Biochemist: A tryptophan on a helix stands out at this site on the target, a ParA family protein from Actinomycetes. The binder is a nanobody, numbered sequentially along its chain.

Target: MTHYIGILNSKGGVGKTTTAIHLAQALVPQHSVELWDADPQGSATDWAYTTEEHGQPLPFPVASVNHREISRKTTEADFVLIDTPPGNSQVLDAAADRSTILIIPTKPASLDMTRVWATLDSIPATLPAIVLLTHANPRTISYQQAIEALDQAQIAVFDTPIKNLETIKNNANTYPKDLAGYEQVAAELLNLIGDES

Starting binder: QVQLQESGGGLVQAGGSLRLSCAASERLRRIYMMGWFRQAPGREREFLAQIKWGGRRTYYAESVKDRTTISRDNAKNTVYLEMNNLNADDTGIYFCAAGLLGWRRPGDKLHYWGQGTQVTVSS

Co-folded model of the target and the binder:
């Protein structure tokens, strides 16, 4: 059974494409993975192209998709990650209709609970959604405030933040060798989805 | 059907402690968190504590965090609440709840509720 994982953002610049690429790569050692790039900017597609040109192709296929293809495209993969654009309701609706779980990358310093609730209200109530804190430093006040706000609202959030900004920057448009904690995020994700066989 | 059963309530002297347990009737699937609420007479149900089922992170209401501990035993499908230095304002019905992954609207995070157990603090 294929698990579809939609990757949404509450606003731009929160690490959506980075999350899609790193999480897909973290899953590959044990699972087959496809990445569907639904963002017209094509950042994930460009990433895959650049790594292929440099002789180190990503270990999973990346395909550009529109909202109709999200609904209809078939696969034999264990996982499909869907990289969605900000502010596109057709793509969001198609991804939500097909996804097993949604991941919402969010910077602690720019956490806006009103935007988080607006995002959650725009998708079916039964569809799991979980926040991933990116660009995080657990020692900072902004991180502690973000965790408290999410916990007070009882919004699911990964225990593992993505911290290593320099590593993440160095990975951009490369074959990532240091997954910067996304292995632990992948482990949490697998535990949350569970084995439904 | 999942059922949650609280135990450990009763009469406690002011300054004393309580330890409640909440057992699930079967293994819960896709659980994100479990938690505790209470309801004093004539008041709305208030949140006390929660713990993530797949991790260790806990969250406590500000009013009780200095004297409250939530813990779990996954092998027994059981969550515990320990609260110290009780006073008369702690009297009420204490409810266990479980939040399943998939509920995200206000008030929907906790999907299953126990029947509640009465705690009475004598002054």
């Amino acid at each position: 059974m294929t698990h579809y994982i939609g990757i949404l953002n509450s606003k731009g610049g929160v690490g959506k494409t980075t999350t899609a690429i790193h999480l897909a790569q973290a899953l590959v050692p044990q699972h087959s993975v496809e990445l569907w790039d639904a963002d017209p900017q094509g950042s994930a597609t460009d990433w895959a192209y650049t790594t292929e040109e440099h002789g180190q192709p990503l270990p999973f296929p990346v395909a550009s998709v529109n909202h109709r293809e999200i609904s209809r495209k078939t696969t034999e993969a264990d996982f499909v990650l869907i990289d969605t654009p900000p502010g596109n309701s057709q793509v969001l609706d198609a991804a939500a209709d097909r996804s097993t779980i949604l991941i919402i990358p969010t910077k602690p310093a720019s956490l806006d609970m009103t935007r988080v609730w607006a995002t959650l209200d725009s998708i079916p109530a039964t569809l799991p959604a979980i926040v991933l804190l990116t660009h995080a430093n657990p020692r900072t006040i902004s991180y502690q405030q973000a965790i408290e706000a999410l916990d007070q609202a009882q919004i699911a959030v990964f225990d593992t933040p993505i911290k290593n900004l320099e590593t993440i920057k160095n990975n951009a448009n490369t074959y990532p060798k240091d997954l910067a904690g996304y292995e632990q995020v992948a482990a949490e994700l697998l535990n949350l989805i569970g084995d439904e066989s | 059907q999942v059922q949650l059963q609280e135990s450990g309530g009763g009469l406690v002297q002011a300054g004393g402690s309580l330890r409640l347990s909440c057992a699930a009737s079967e293994r819960l699937r896709r659980i994100y968190m479990m938690g505790w609420f209470r309801q004093a007479p004539g008041r709305e149900r208030e949140f006390l504590a929660q713990i993530k089922w797949g991790g260790r992170r806990t969250y406590y209401a500000e009013s009780v965090k200095d004297r409250t501990t939530i813990s779990r035993d996954n092998a027994k499908n059981t969550v515990y609440l320990e609260m110290n230095n009780l006073n008369a304002d702690d009297t009420g019905i204490y409810f266990c709840a479980a939040g399943l992954l998939g509920w995200r609207r206000p008030g929907d995070k906790l999907h299953y509720w126990g029947q509640g157990t009465q705690v009475t603090v004598s002054s």

Structural biologist: The structures and outcomes here are all model predictions, not experimental findings. The starting binder has no reliable pose, so its contacts are unknown. Each candidate is built on the best design so far, the incumbent.

Biochemist: Does Arg105Lys, in CDR3, lose affinity for the target?

Structural biologist: No, predicted affinity is about preserved. The edit keeps the positive charge, the pose stays uncertain, and the incumbent remains.

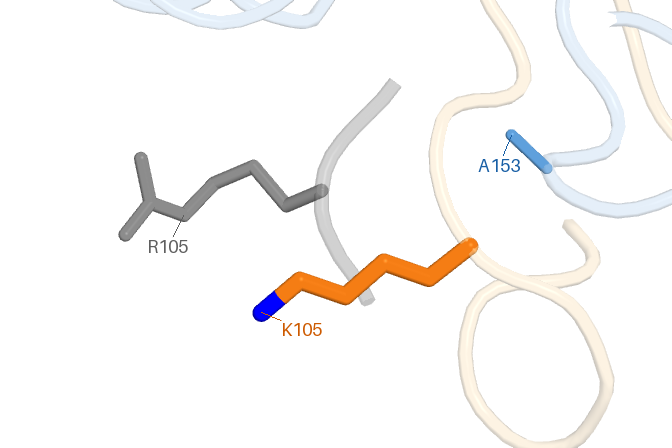
Arg105Lys near target Ala153, with the old binder laid onto the new pose, the old side chain gray, the new one orange and target residues blue. Each close-up shows one of several predicted models, with close polar atoms joined by dashes; the text counts only contacts that most of the models share.

Biochemist: How would the binder fare with Tyr32Ala, in CDR1?

Structural biologist: Likely worse than the incumbent. Losing the aromatic ring may remove useful surface, but neither version docks convincingly enough to tell.

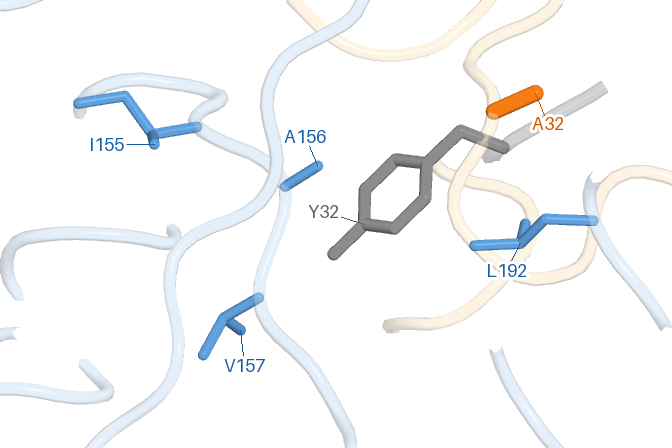
Tyr32Ala with target Ile155, Ala156, Val157 and Leu192.

Biochemist: Where should Leu101Tyr, in CDR3, rank?

Structural biologist: Below the incumbent in predicted binding. Tyrosine is bulkier and more polar, though with no settled pose, contacts cannot explain the drop.

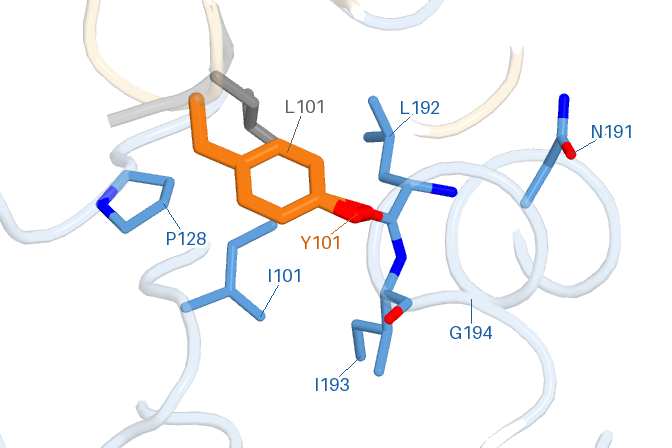
Leu101Tyr with target Ile101, Pro128, Leu192 and Ile193.

Biochemist: Arg30Tyr, in CDR1: gain, loss or wash?

Structural biologist: A large predicted gain, and a new incumbent with a credible pose. Tyr30 rests against target Ile101, Pro128 and Ile193, and forms a backbone-to-backbone hydrogen bond with Leu192. That hydrophobic patch probably suits an aromatic ring better than a charge.

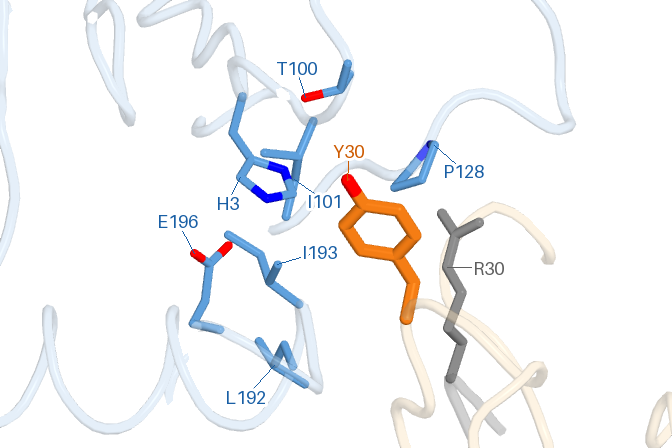
Arg30Tyr with target Ile101, Pro128, Leu192 and Ile193.

Biochemist: In CDR2, Lys52 forms a salt bridge with target Asp159 and a hydrogen bond to the Val157 backbone. Does Lys52Arg leave binding intact?

Structural biologist: Yes, and predicted binding improves, so the edit stays. Arg52 keeps both interactions and also packs against Asp159, perhaps because its flat guanidinium offers more surface. Binder Leu101 gains contact with target Ile130 too.

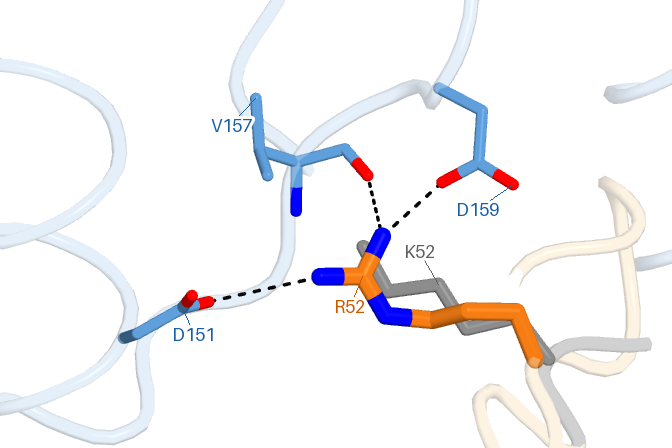
Lys52Arg with target Val157 and Asp159.

Biochemist: In CDR3, Gly99 has no lasting target contact, and Gly102 only grazes target Ala125, Leu127, Pro128 and Ala129. Do Gly99Arg and Gly102Tyr together cost affinity?

Structural biologist: No, predicted affinity rises, and both are carried forward. Tyr102 lies against target Thr126 and Arg99 brushes Gln154, while binder Arg57 loses its salt bridge to Asp159. Added surface or a stiffer loop could help, but neither edit can take the credit alone.

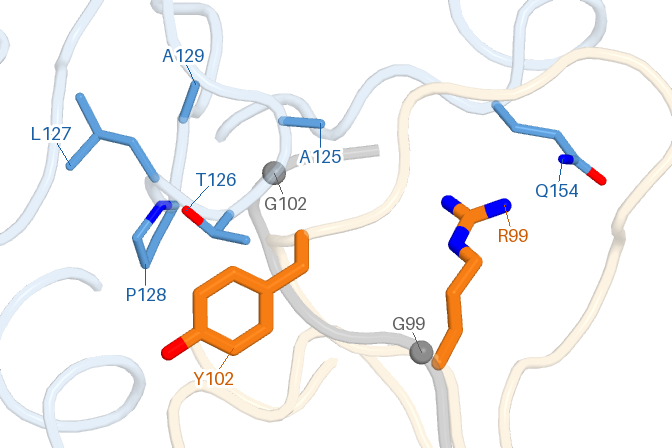
Gly102Tyr and Gly99Arg with target Thr126, Pro128 and Gln154.

Biochemist: Tyr102 now sits on target Thr126, and Gly107, also in CDR3, skims Gln154. How would Tyr102Phe with Gly107Glu fare?

Structural biologist: Likely on par with the incumbent, which stays. Phe102 contacts target Thr126 and Pro128, while Glu107 still only skims Gln154. The hydroxyl seems dispensable, unless the edits offset each other.

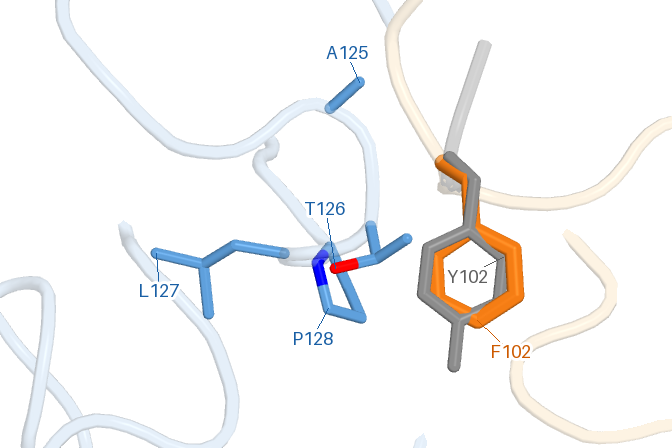
Tyr102Phe with target Thr126 and Pro128.

Biochemist: The backbone of Gly54, in CDR2, hydrogen-bonds to target Asn191. Where does Gly54Ser rank?

Structural biologist: Far below the incumbent in the predictions. Ser54 keeps that bond, adds one to target Glu188, and presses against Glu188 and Leu192. Binder Trp103 reaches target Ile155, while binder Arg57 loses a backbone hydrogen bond to Asp159. These contacts don't explain so large a fall; the loop may need a backbone shape that favors glycine.

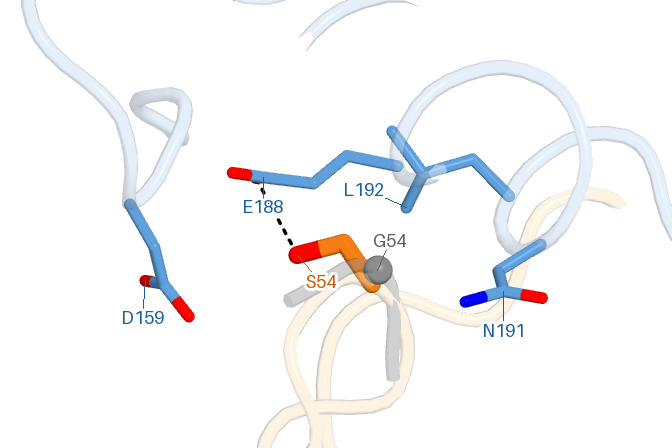
Gly54Ser with target Glu188, Asn191 and Leu192.

Biochemist: Ile31, in CDR1, makes only glancing contact with target Leu192. Is Ile31Asp a gain, a loss or a wash?

Structural biologist: A large predicted loss, and the pose becomes unreliable. Isoleucine may support the loop's shape, or a carboxylate may be unwelcome beside that hydrophobic surface.

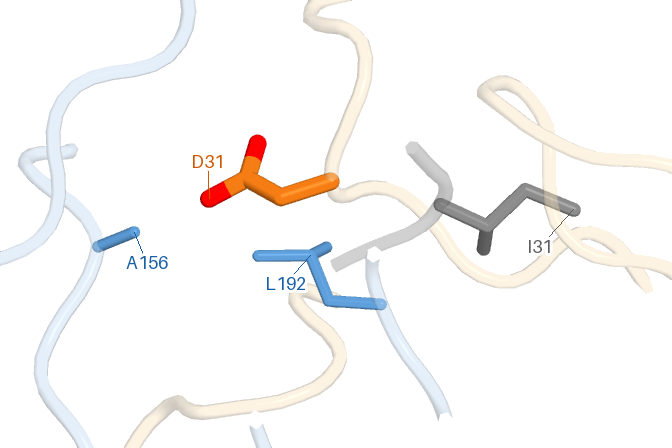
Ile31Asp with target Ala156 and Leu192.

Biochemist: Back at Gly107, which skims target Gln154, does Gly107Ser leave binding intact?

Structural biologist: Yes, predicted binding is essentially untouched, and the incumbent stands. Ser107 makes no lasting target contact, which probably explains the tolerance. Binder Trp103 gains target Ile155, while Arg52 loses its bond to the Val157 backbone.

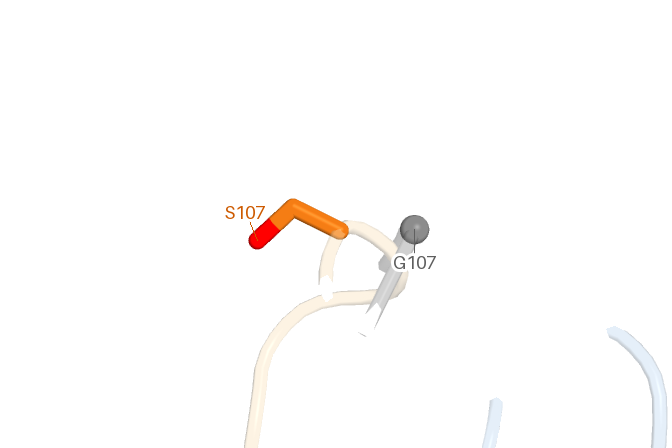
Gly107Ser, with no target residue close enough to draw.

Biochemist: Gly55, in CDR2, lightly touches target Asp159 and Glu188. Does Gly55Ser lose affinity?

Structural biologist: No, it gains predicted affinity and becomes the incumbent. Ser55 nestles against both acids and hydrogen-bonds to Asp159, and binder Trp103 meets target Ile155. A small hydroxyl seems to suit this acidic spot, enough to outweigh losing Arg52's bond to the Val157 backbone and Arg57's backbone bond to Asp159.

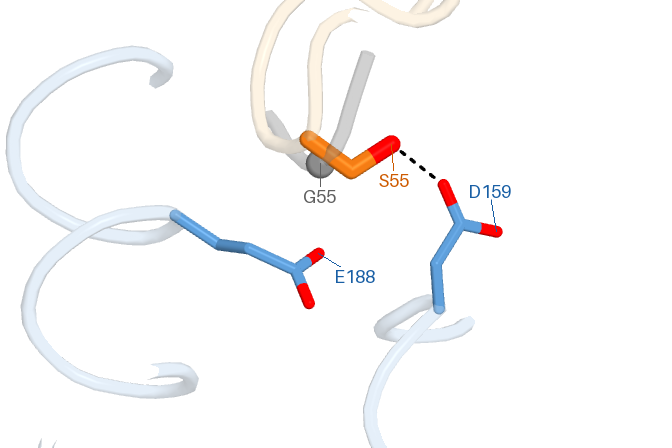
Gly55Ser with target Asp159 and Glu188.

Biochemist: Ile31 grazes target Leu192, and Arg105 now forms a salt bridge with target Asp121. How would Ile31Thr with Arg105Asn fare?

Structural biologist: Likely far worse than the incumbent, with no dependable pose. Either edit could be responsible, though the result with Ile31Asp makes me suspect another polar residue at 31.

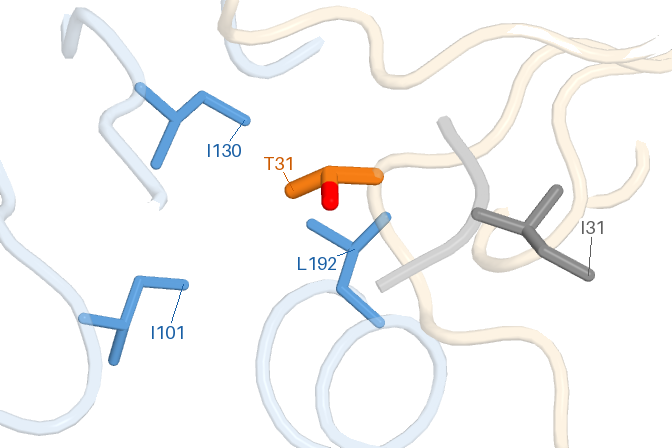
Ile31Thr with target Ile101, Ile130 and Leu192, the variant laid onto the earlier design's pose.

Biochemist: Arg52 packs against target Asp159 and pairs with its charge. How should Arg52Glu rank?

Structural biologist: Far below the incumbent for predicted binding. Glu52 puts a negative charge beside Asp159, presumably swapping attraction for repulsion. Binder Ser55 also loses its bond to Asp159, and Tyr102 its contact with target Pro128.

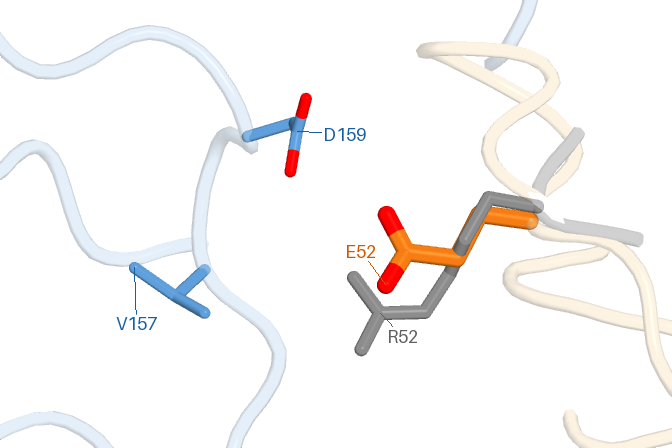
Arg52Glu with target Val157 and Asp159.

Biochemist: What about Arg105His alone, at the salt bridge to target Asp121: gain, loss or wash?

Structural biologist: A predicted wash, so the incumbent holds. His105 has no lasting target contact, suggesting the bridge adds little. That fits my suspicion of Thr31 without proving it.

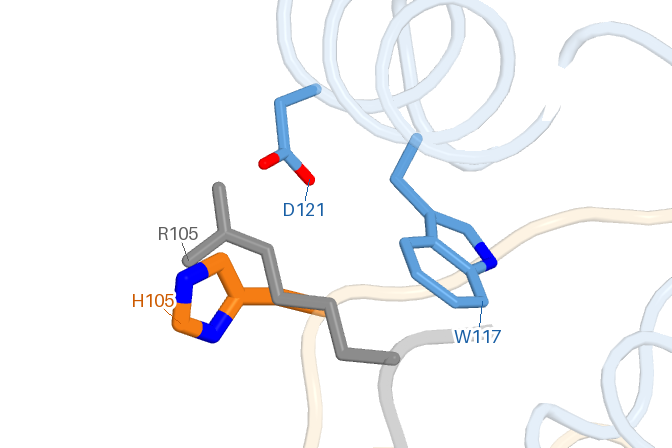
Arg105His with target Trp117 and Asp121.

Biochemist: Binder Leu101 lies against target Pro128, Ile130 and Leu192, with a backbone-to-backbone hydrogen bond to Ala129. Does Leu101Asn leave binding intact?

Structural biologist: No, it severely impairs predicted binding. Asn101 only brushes those residues, target Ile101 and Ala156, and the backbone bond is gone, although binder Tyr30 gains contact with Leu192. A polar amide probably suits this greasy pocket poorly. Tyrosine also did worse, so both shape and hydrophobicity may matter.

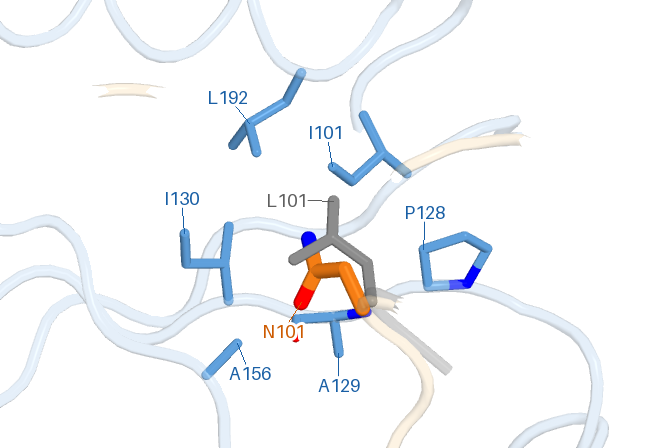
Leu101Asn with target Pro128, Ala129, Ile130 and Leu192.

Biochemist: Which design comes out best overall?

Structural biologist: The one carrying Arg30Tyr, Lys52Arg, Gly55Ser, Gly99Arg and Gly102Tyr. It is predicted to bind far better than the start, with a confidently modelled interface.

Final binder: QVQLQESGGGLVQAGGSLRLSCAASERLRYIYMMGWFRQAPGREREFLAQIRWGSRRTYYAESVKDRTTISRDNAKNTVYLEMNNLNADDTGIYFCAARLLYWRRPGDKLHYWGQGTQVTVSS

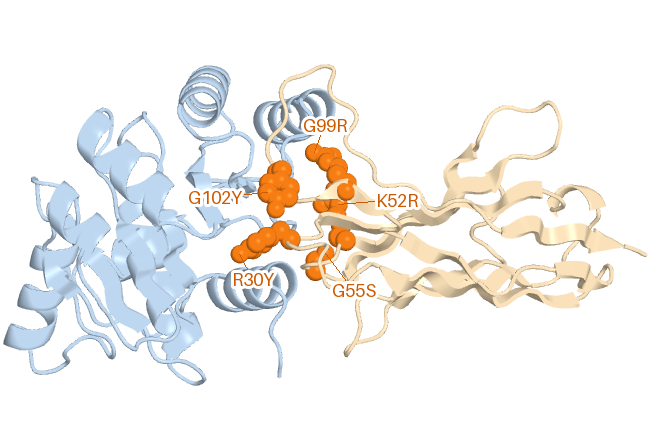
The whole final complex, with the target pale blue, the binder pale orange and side chains that differ from the start as orange spheres.

Biochemist: So what does this target want from a binder?

Structural biologist: The predictions favor hydrophobic cover for the target's patch around Pro128, Ile130, Leu192 and Ile193, supplied by binder Tyr30 and Leu101. At target Asp159 they favor arginine at binder position 52 and a small hydroxyl at 55. Binder Tyr32 is worth keeping; it lies on target Ala156 and bonds to the Val157 backbone.

In CDR3, they favor an aromatic ring at 102, against target Thr126 and Pro128, together with Arg99, which finally bonds to the target's Gln154 backbone. Binder Trp103 and Pro106 cover the target's Trp117, though neither is tested by an edit. Binder positions 105 and 107 look tolerant.

The predictions argue against an acid at binder position 52, polar replacements for Ile31 or Leu101, and even a side chain as small as serine's in place of Gly54.